A methionine flanked by two glutamates sits in a strand of the target, a DUF5666 domain-containing protein from Myxococcota, setting a greasy side chain between negative charges.

Target: MGRRMRLVAASSLGLGFGFGVALVPAVAQQEKAPQGEMEVTGPVTNLSGTCPSLQFTIATQQVTTDANTEFDDGTCDAIVNGLAVEVEGMVGSDGVLAAEEVDLKVD

Starting minibinder: SVRVRFRFYFDDGSEMTETVKVDENGKPFAYKIHTDSKGNTWEFNVFEEDGRMRYTLRRRPAQ

Here is the predicted structure of the unmutated complex.
């Protein structure tokens, strides 16, 4: 469970709108966009929750952790407001980074 | 300092990465166009909404 999981949402739908016009003339069904992998590094702010299920922010990026999150160079309990961390994970359409890995940047 | 990077993998095997920037109001932003090997144009945007960083990755229809 400690390896990075990369979710790739392949967009195989061929939707051809705009025939005869350079613009989309009607509501086009947008192809399913790939899920984004995100890396964010910075200090923890607005920390809440109980390990291993934490919520916090790095700048404007909301982050969540859970029982599957790998914590490197420290433990979940060592995470406090002000600690520099590097978080990597999947970002859903709601903009929340579901942490797959949190690397504690102690000193 | 805060660093945020996005990484996307497309079904043609291509990859797009982009680092989020901070505007003059301290808000996150990014903008990048990716053209895949099939001729699709993908428009990536990062913005702030309700105090949170959000993104869109939208395929533009053929022009």
């Amino acid at each position: 469970m400690g390896r990075r999981m990369r979710l790739v949402a392949a967009s195989s739908l061929g939707l051809g709108f705009g025939f005869g016009v350079a613009l989309v003339p009607a509501v086009a069904q947008q192809e399913k966009a790939p899920q984004g992998e995100m890396e964010v590094t910075g200090p923890v702010t607005n920390l809440s929750g109980t390990c291993p299920s934490l919520q916090f922010t790095i700048a404007t990026q909301q982050v969540t952790t859970d029982a599957n999150t790998e914590f490197d160079d420290g433990t979940c309990d060592a995470i406090v407001n002000g600690l520099a961390v590097e978080v990597e994970g999947m970002v859903g359409s709601d903009g929340v980074l579901a942490a797959e890995e949190v690397d504690l940047k102690v000193d | 300092s805060v660093r945020v990077r996005f990484r996307f993998y497309f079904d043609d095997g291509s990859e797009m990465t982009e680092t989020v920037k901070v505007d003059e109001n301290g808000k996150p932003f990014a903008y990048k166009i990716h053209t895949d090997s099939k001729g699709n144009t993908w428009e990536f945007n990062v913005f702030e909404e309700d105090g949170r960083m959000r993104y869109t990755l939208r395929r533009r229809p053929a022009q």

All structures and changes in binding here are predictions, not measurements. Each candidate is compared with the parent, the best design so far, and substitutions always refer to the binder. The starting design has no reliable bound pose.

Problem: Could you tell me whether P28T improves affinity for the target?

Solution: No, predicted affinity drops. This position in the binder's fourth strand trades proline's rigid ring for a small polar side chain. Neither version docks convincingly, so contacts cannot explain the drop. P28 stays.

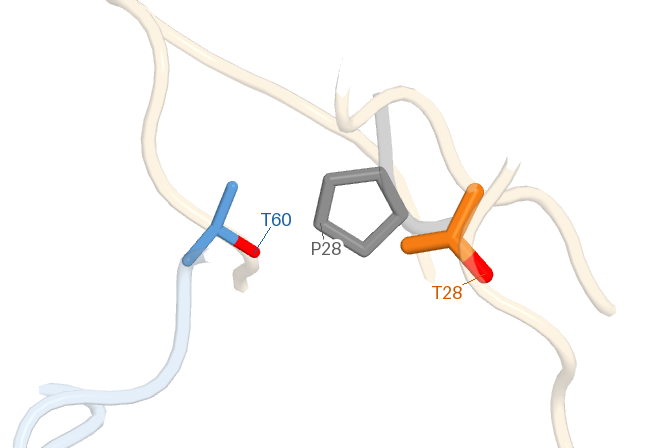
P28T near target T60, with the old side chain gray, the new one orange and target residues blue. Throughout, dashed lines are the polar contacts of just the one model drawn; only those that persist from model to model count as bonds in the text.

Problem: How would R54F change the interaction with the target?

Solution: It likely wouldn't change the predicted interaction. An aromatic ring replaces a positive charge in the sixth strand but finds no lasting partner on the target. The parent stands.

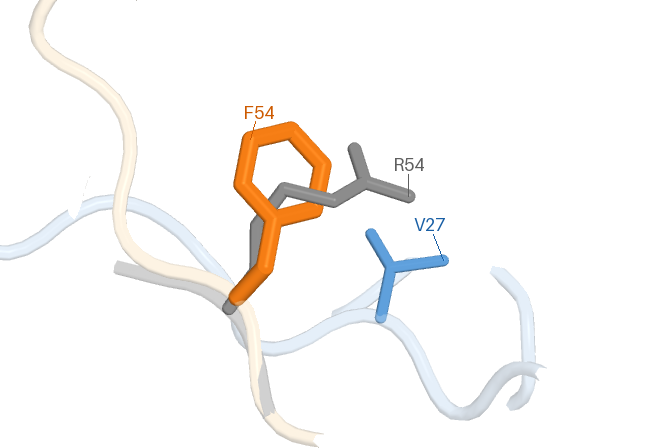
R54F near target V27, with the old binder laid onto the new pose.

Problem: Is E48S likely to hurt the interaction?

Solution: No, predicted binding stays about the same. The fifth strand loses a negative charge, and the small serine makes no consistent target contact. E48 is retained.

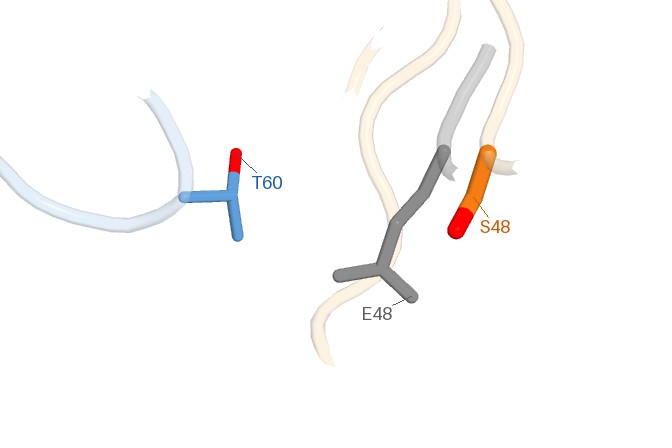
E48S with target T60.

Problem: Does F6I improve affinity?

Solution: No, predicted affinity is roughly steady. The isoleucine, in the first strand, rests against target M38, a reasonable hydrophobic pairing, but it brings no clear gain over the undocked parent. F6 stays.

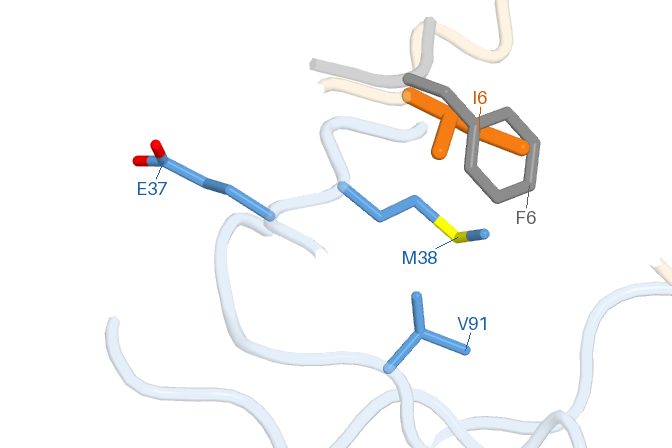
F6I with target E37, M38 and V91.

Problem: What would Y9R do to the interaction?

Solution: It is predicted to strengthen it. Where the parent has no settled pose, the new first-strand arginine just grazes target P34. So faint a contact explains little, though a positive charge may suit the acidic target strand. Y9R is carried forward.

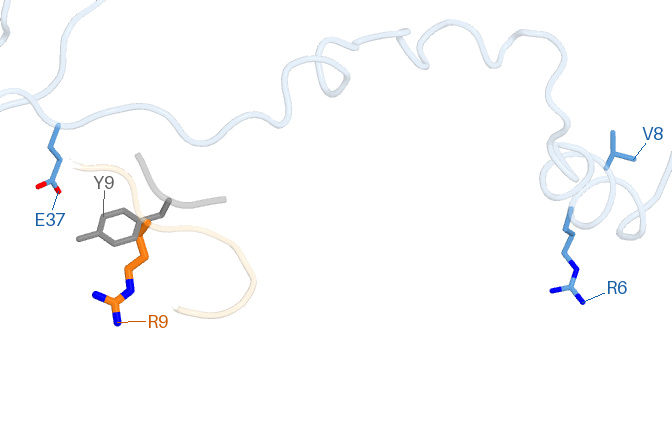
Y9R with target R6, V8 and E37.

Problem: Could you let me know whether V22Y + I33E is likely to hurt binding?

Solution: No, it should help greatly, by prediction. Neither position, in the third and fourth strands, holds a target contact before or after. Elsewhere, binder R9 gains a salt bridge with target E37, binder F6 meets target V91, and binder W42 moves from target P34 to target K32. The effect seems indirect, perhaps through the binder's own sheet, and neither substitution can be credited alone. Both join the parent.

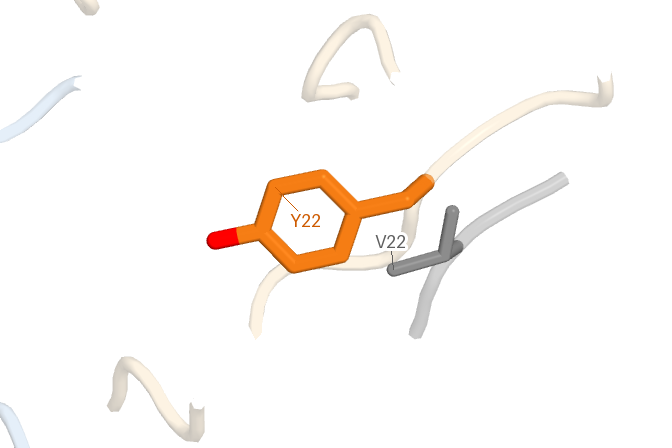
V22Y, with no target residue close enough to draw.

Problem: Does K32P raise affinity?

Solution: No, predicted affinity falls sharply. This fourth-strand position has no regular target contact as either residue, yet the pose shifts. Binder F6, W42 and L57 lose their packing against target V91, K32 and A33, respectively. Proline lacks a backbone NH and probably distorts the supporting sheet. The lysine stays.

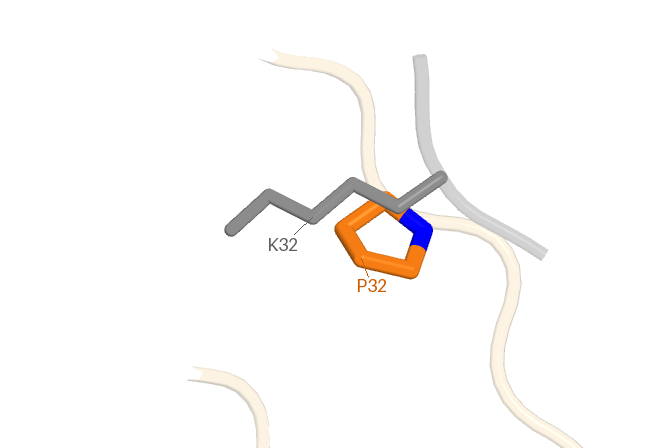
K32P, with no target residue near enough to show.

Problem: How would M53L + Y55F + R59K change the interaction?

Solution: They are predicted to weaken it. All lie in the sixth strand. Binder M53 lies against target M38, T60 and Q61, with a backbone hydrogen bond to T60; leucine keeps only M38. F55 still touches target V91 but, lacking tyrosine's hydroxyl, loses the hydrogen bond to its backbone. The shorter K59 gives up arginine's packing and salt bridge with target E31. Binder W42 and L57 also part from target K32 and A33. Any of these losses could contribute, and the candidate is dropped.

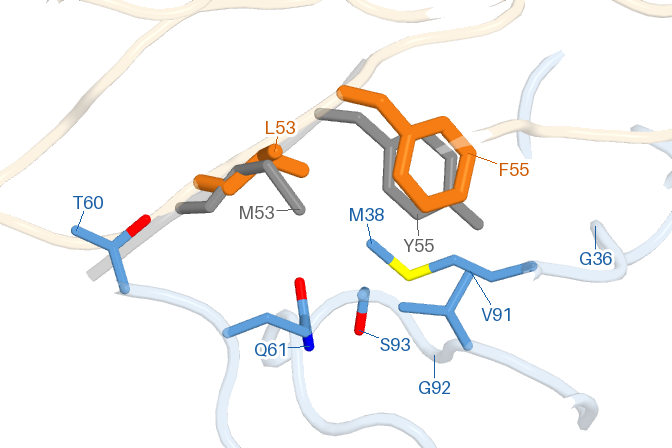
M53L and Y55F with target M38, T60, Q61 and V91.

Problem: Is F6Y likely to harm binding?

Solution: No, it is expected to help. Tyrosine sits against target M38 and V91 just as phenylalanine does. Binder R52 and R54 gain contact with target Q62 and D94, respectively, while binder M53 leaves target M38. The hydroxyl shows no hydrogen bond to the target, so it may act by adjusting how the binder is seated. F6Y is kept.

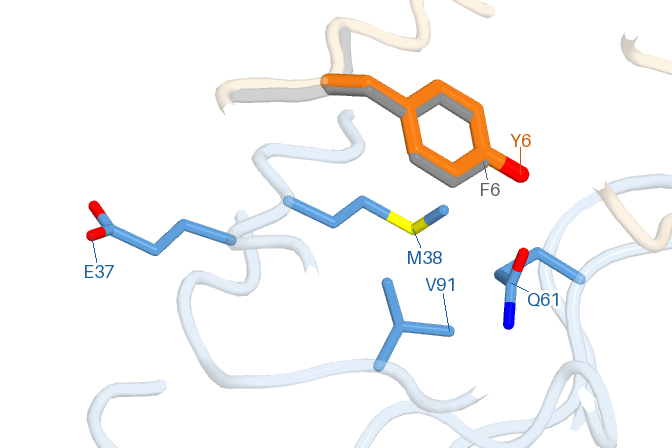
F6Y with target E37, M38, Q61 and V91.

Problem: Could you tell me whether T35V + K38N + T56S improves affinity?

Solution: Yes, predicted affinity improves. Binder positions 35 and 56, in the fourth and sixth strands, remain without stable target contacts. In a loop, the new N38 reaches target Q29, which the lysine does not. A neutral amide suits a glutamine neighbor, but the gain belongs to the set. All three are carried forward.

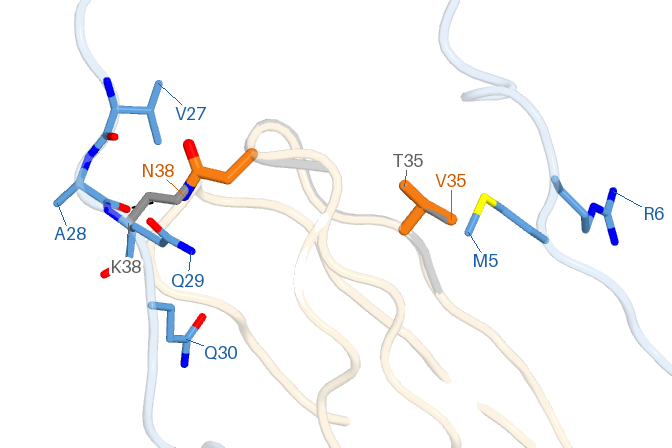
K38N and T35V with target V27, A28, Q29 and Q30, the old binder laid onto the new pose.

Problem: What would F8Y + T41V + Y55F do to the interaction?

Solution: They are predicted to weaken it greatly, and no reliable pose remains. In the parent, first-strand F8 lies on target P34, Q35 and G36. Binder Y55 hydrogen-bonds to the backbone of target G36 and V91 and rests along V91, G92 and S93. Binder T41, in the fifth strand, has no persistent contact. Adding a hydroxyl to one ring or removing it from the other could upset this patch, but the candidate cannot separate the causes. The parent stands.

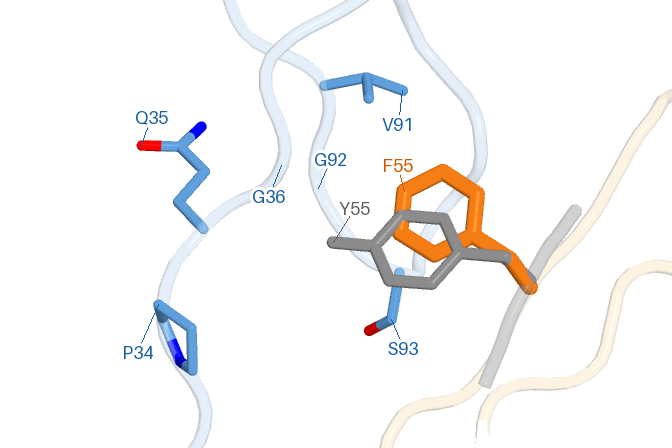
Y55F with target G36, V91, G92 and S93, the variant laid onto the earlier design's pose.

Problem: Would Y6F be likely to hurt the interaction?

Solution: Yes, the predicted harm is large. Phenylalanine keeps target M38 but loses V91, and binder R54 loses its hydrogen bond to the backbone of target S93. This agrees with F6Y and suggests that tyrosine helps seat the binder along this stretch. Y6 stays.

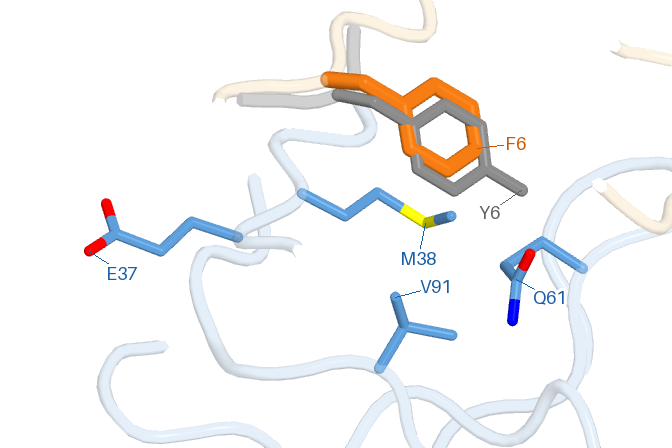
Y6F with target E37, M38, Q61 and V91.

Problem: Does V35A improve affinity?

Solution: No, predicted affinity drops. Neither residue holds on to the target, so contacts offer no explanation. Valine favors strands more than alanine does and may steady the binder's sheet. V35 is retained.

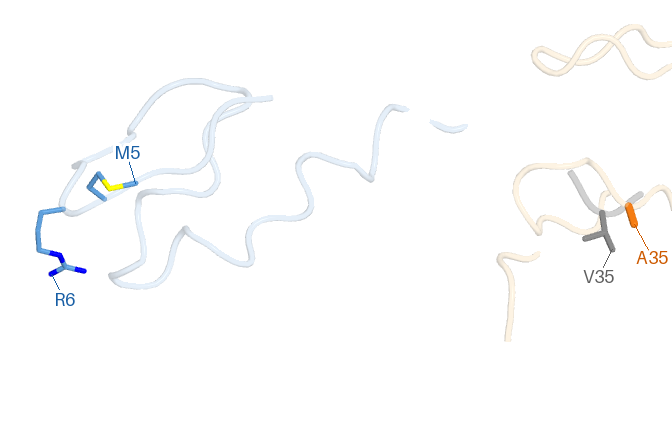
V35A with target M5 and R6.

Problem: How would R3K + R5H + F8H change the interaction?

Solution: They are expected to weaken it severely. In the first strand, K3 and H5 preserve the backbone hydrogen bonds to target T41 and E39, but the shorter, mostly neutral H5 loses arginine's salt bridge with E39. H8 exchanges phenylalanine's packing on target P34, Q35 and G36 for a hydrogen bond to the Q35 backbone.

The pose shifts: binder Y6 slides from target M38 to G36, binder Y55 picks up target P34 and M38, and binder R9 and F10 lose packing on target E37 and P34, respectively. Backbone pairing alone seems insufficient, though no single substitution can be blamed. None is kept.

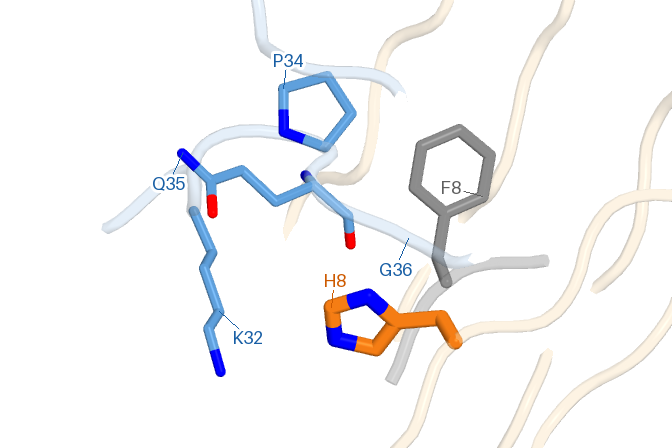
F8H with target K32, P34, Q35 and G36.

Problem: Could you let me know whether D12I is likely to hurt binding?

Solution: Yes, it is predicted to hurt badly. Neither residue at this loop position has an enduring target contact, but nearby binder R9 stops packing against target E37. Aspartate often stabilizes turns, so a branched hydrophobic replacement may disturb the end of the first strand. D12 stays.

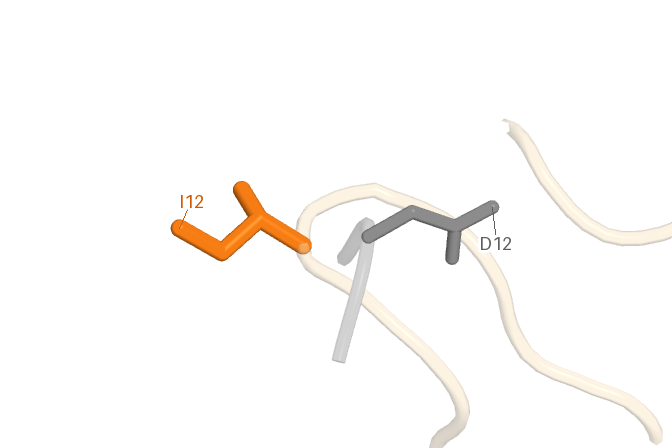
D12I, with the old binder laid onto the new pose and no target residue close enough to draw.

Problem: Does F8Y on its own improve affinity?

Solution: No, predicted affinity falls steeply. Phenylalanine's fit against target P34, Q35 and G36 gives way to no dependable pose at all. The site may lack room or a partner for the hydroxyl. F8Y is thus enough to undo the modelled docking, which leaves the roles of T41V and Y55F in the earlier combination unresolved. F8 stays.

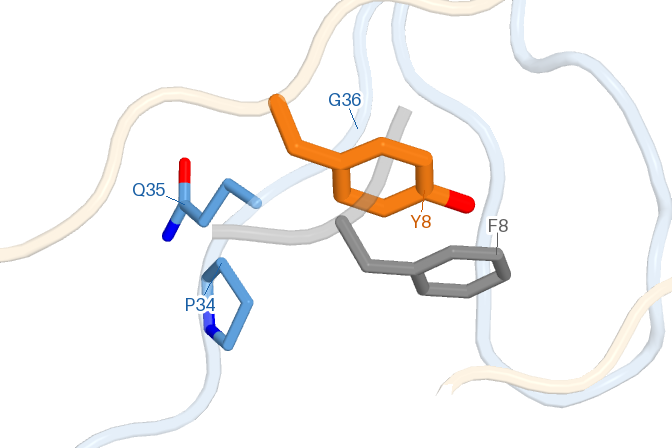
F8Y with target P34, Q35 and G36.

The best design overall carries F6Y + Y9R + V22Y + I33E + T35V + K38N + T56S. It has a confidently modelled interface and is predicted to bind far better than the start.

Final design: SVRVRYRFRFDDGSEMTETVKYDENGKPFAYKEHVDSNGNTWEFNVFEEDGRMRYSLRRRPAQ

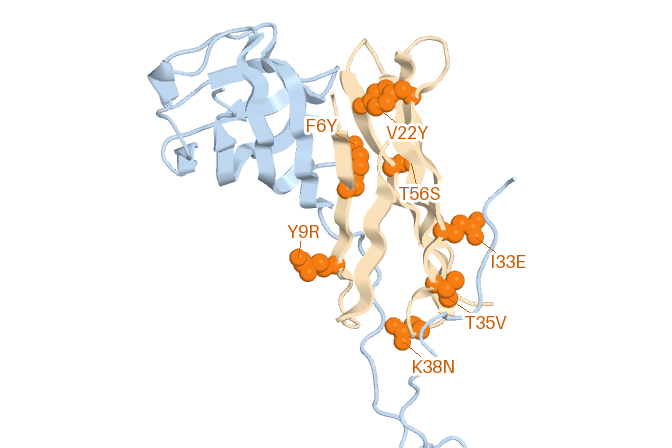
The final complex, target pale blue and binder pale orange, with side chains that differ from the start as orange spheres.

The predictions favor a binder whose first strand pairs with the target's, joining the backbones of binder R3, R5 and R7 to target T41, E39 and E37. Long positive side chains suit the glutamates: binder R5 bridges to E39, and R7 and R9 to E37. Between the arginines, the favored residues are hydrophobic or aromatic, with V4 on target M38 and V40, tyrosine at 6 on M38 and V91, and phenylalanine at 8 on P34 through G36.

In the sixth strand, the models favor keeping M53 against target T60 and Q61, Y55 bonded to the backbone of target G36 and V91, and R59 at target E31, although these are only tested in groups. Binder F10, W42 and L57 supply bulky hydrophobic cover for the target loop from Q30 to P34.

The predictions argue against tyrosine at binder position 8, probably histidine there too, and phenylalanine in place of Y6. They also disfavor proline at 32, alanine at 35 and isoleucine at 12, positions that appear to support the interface without steadily touching the target.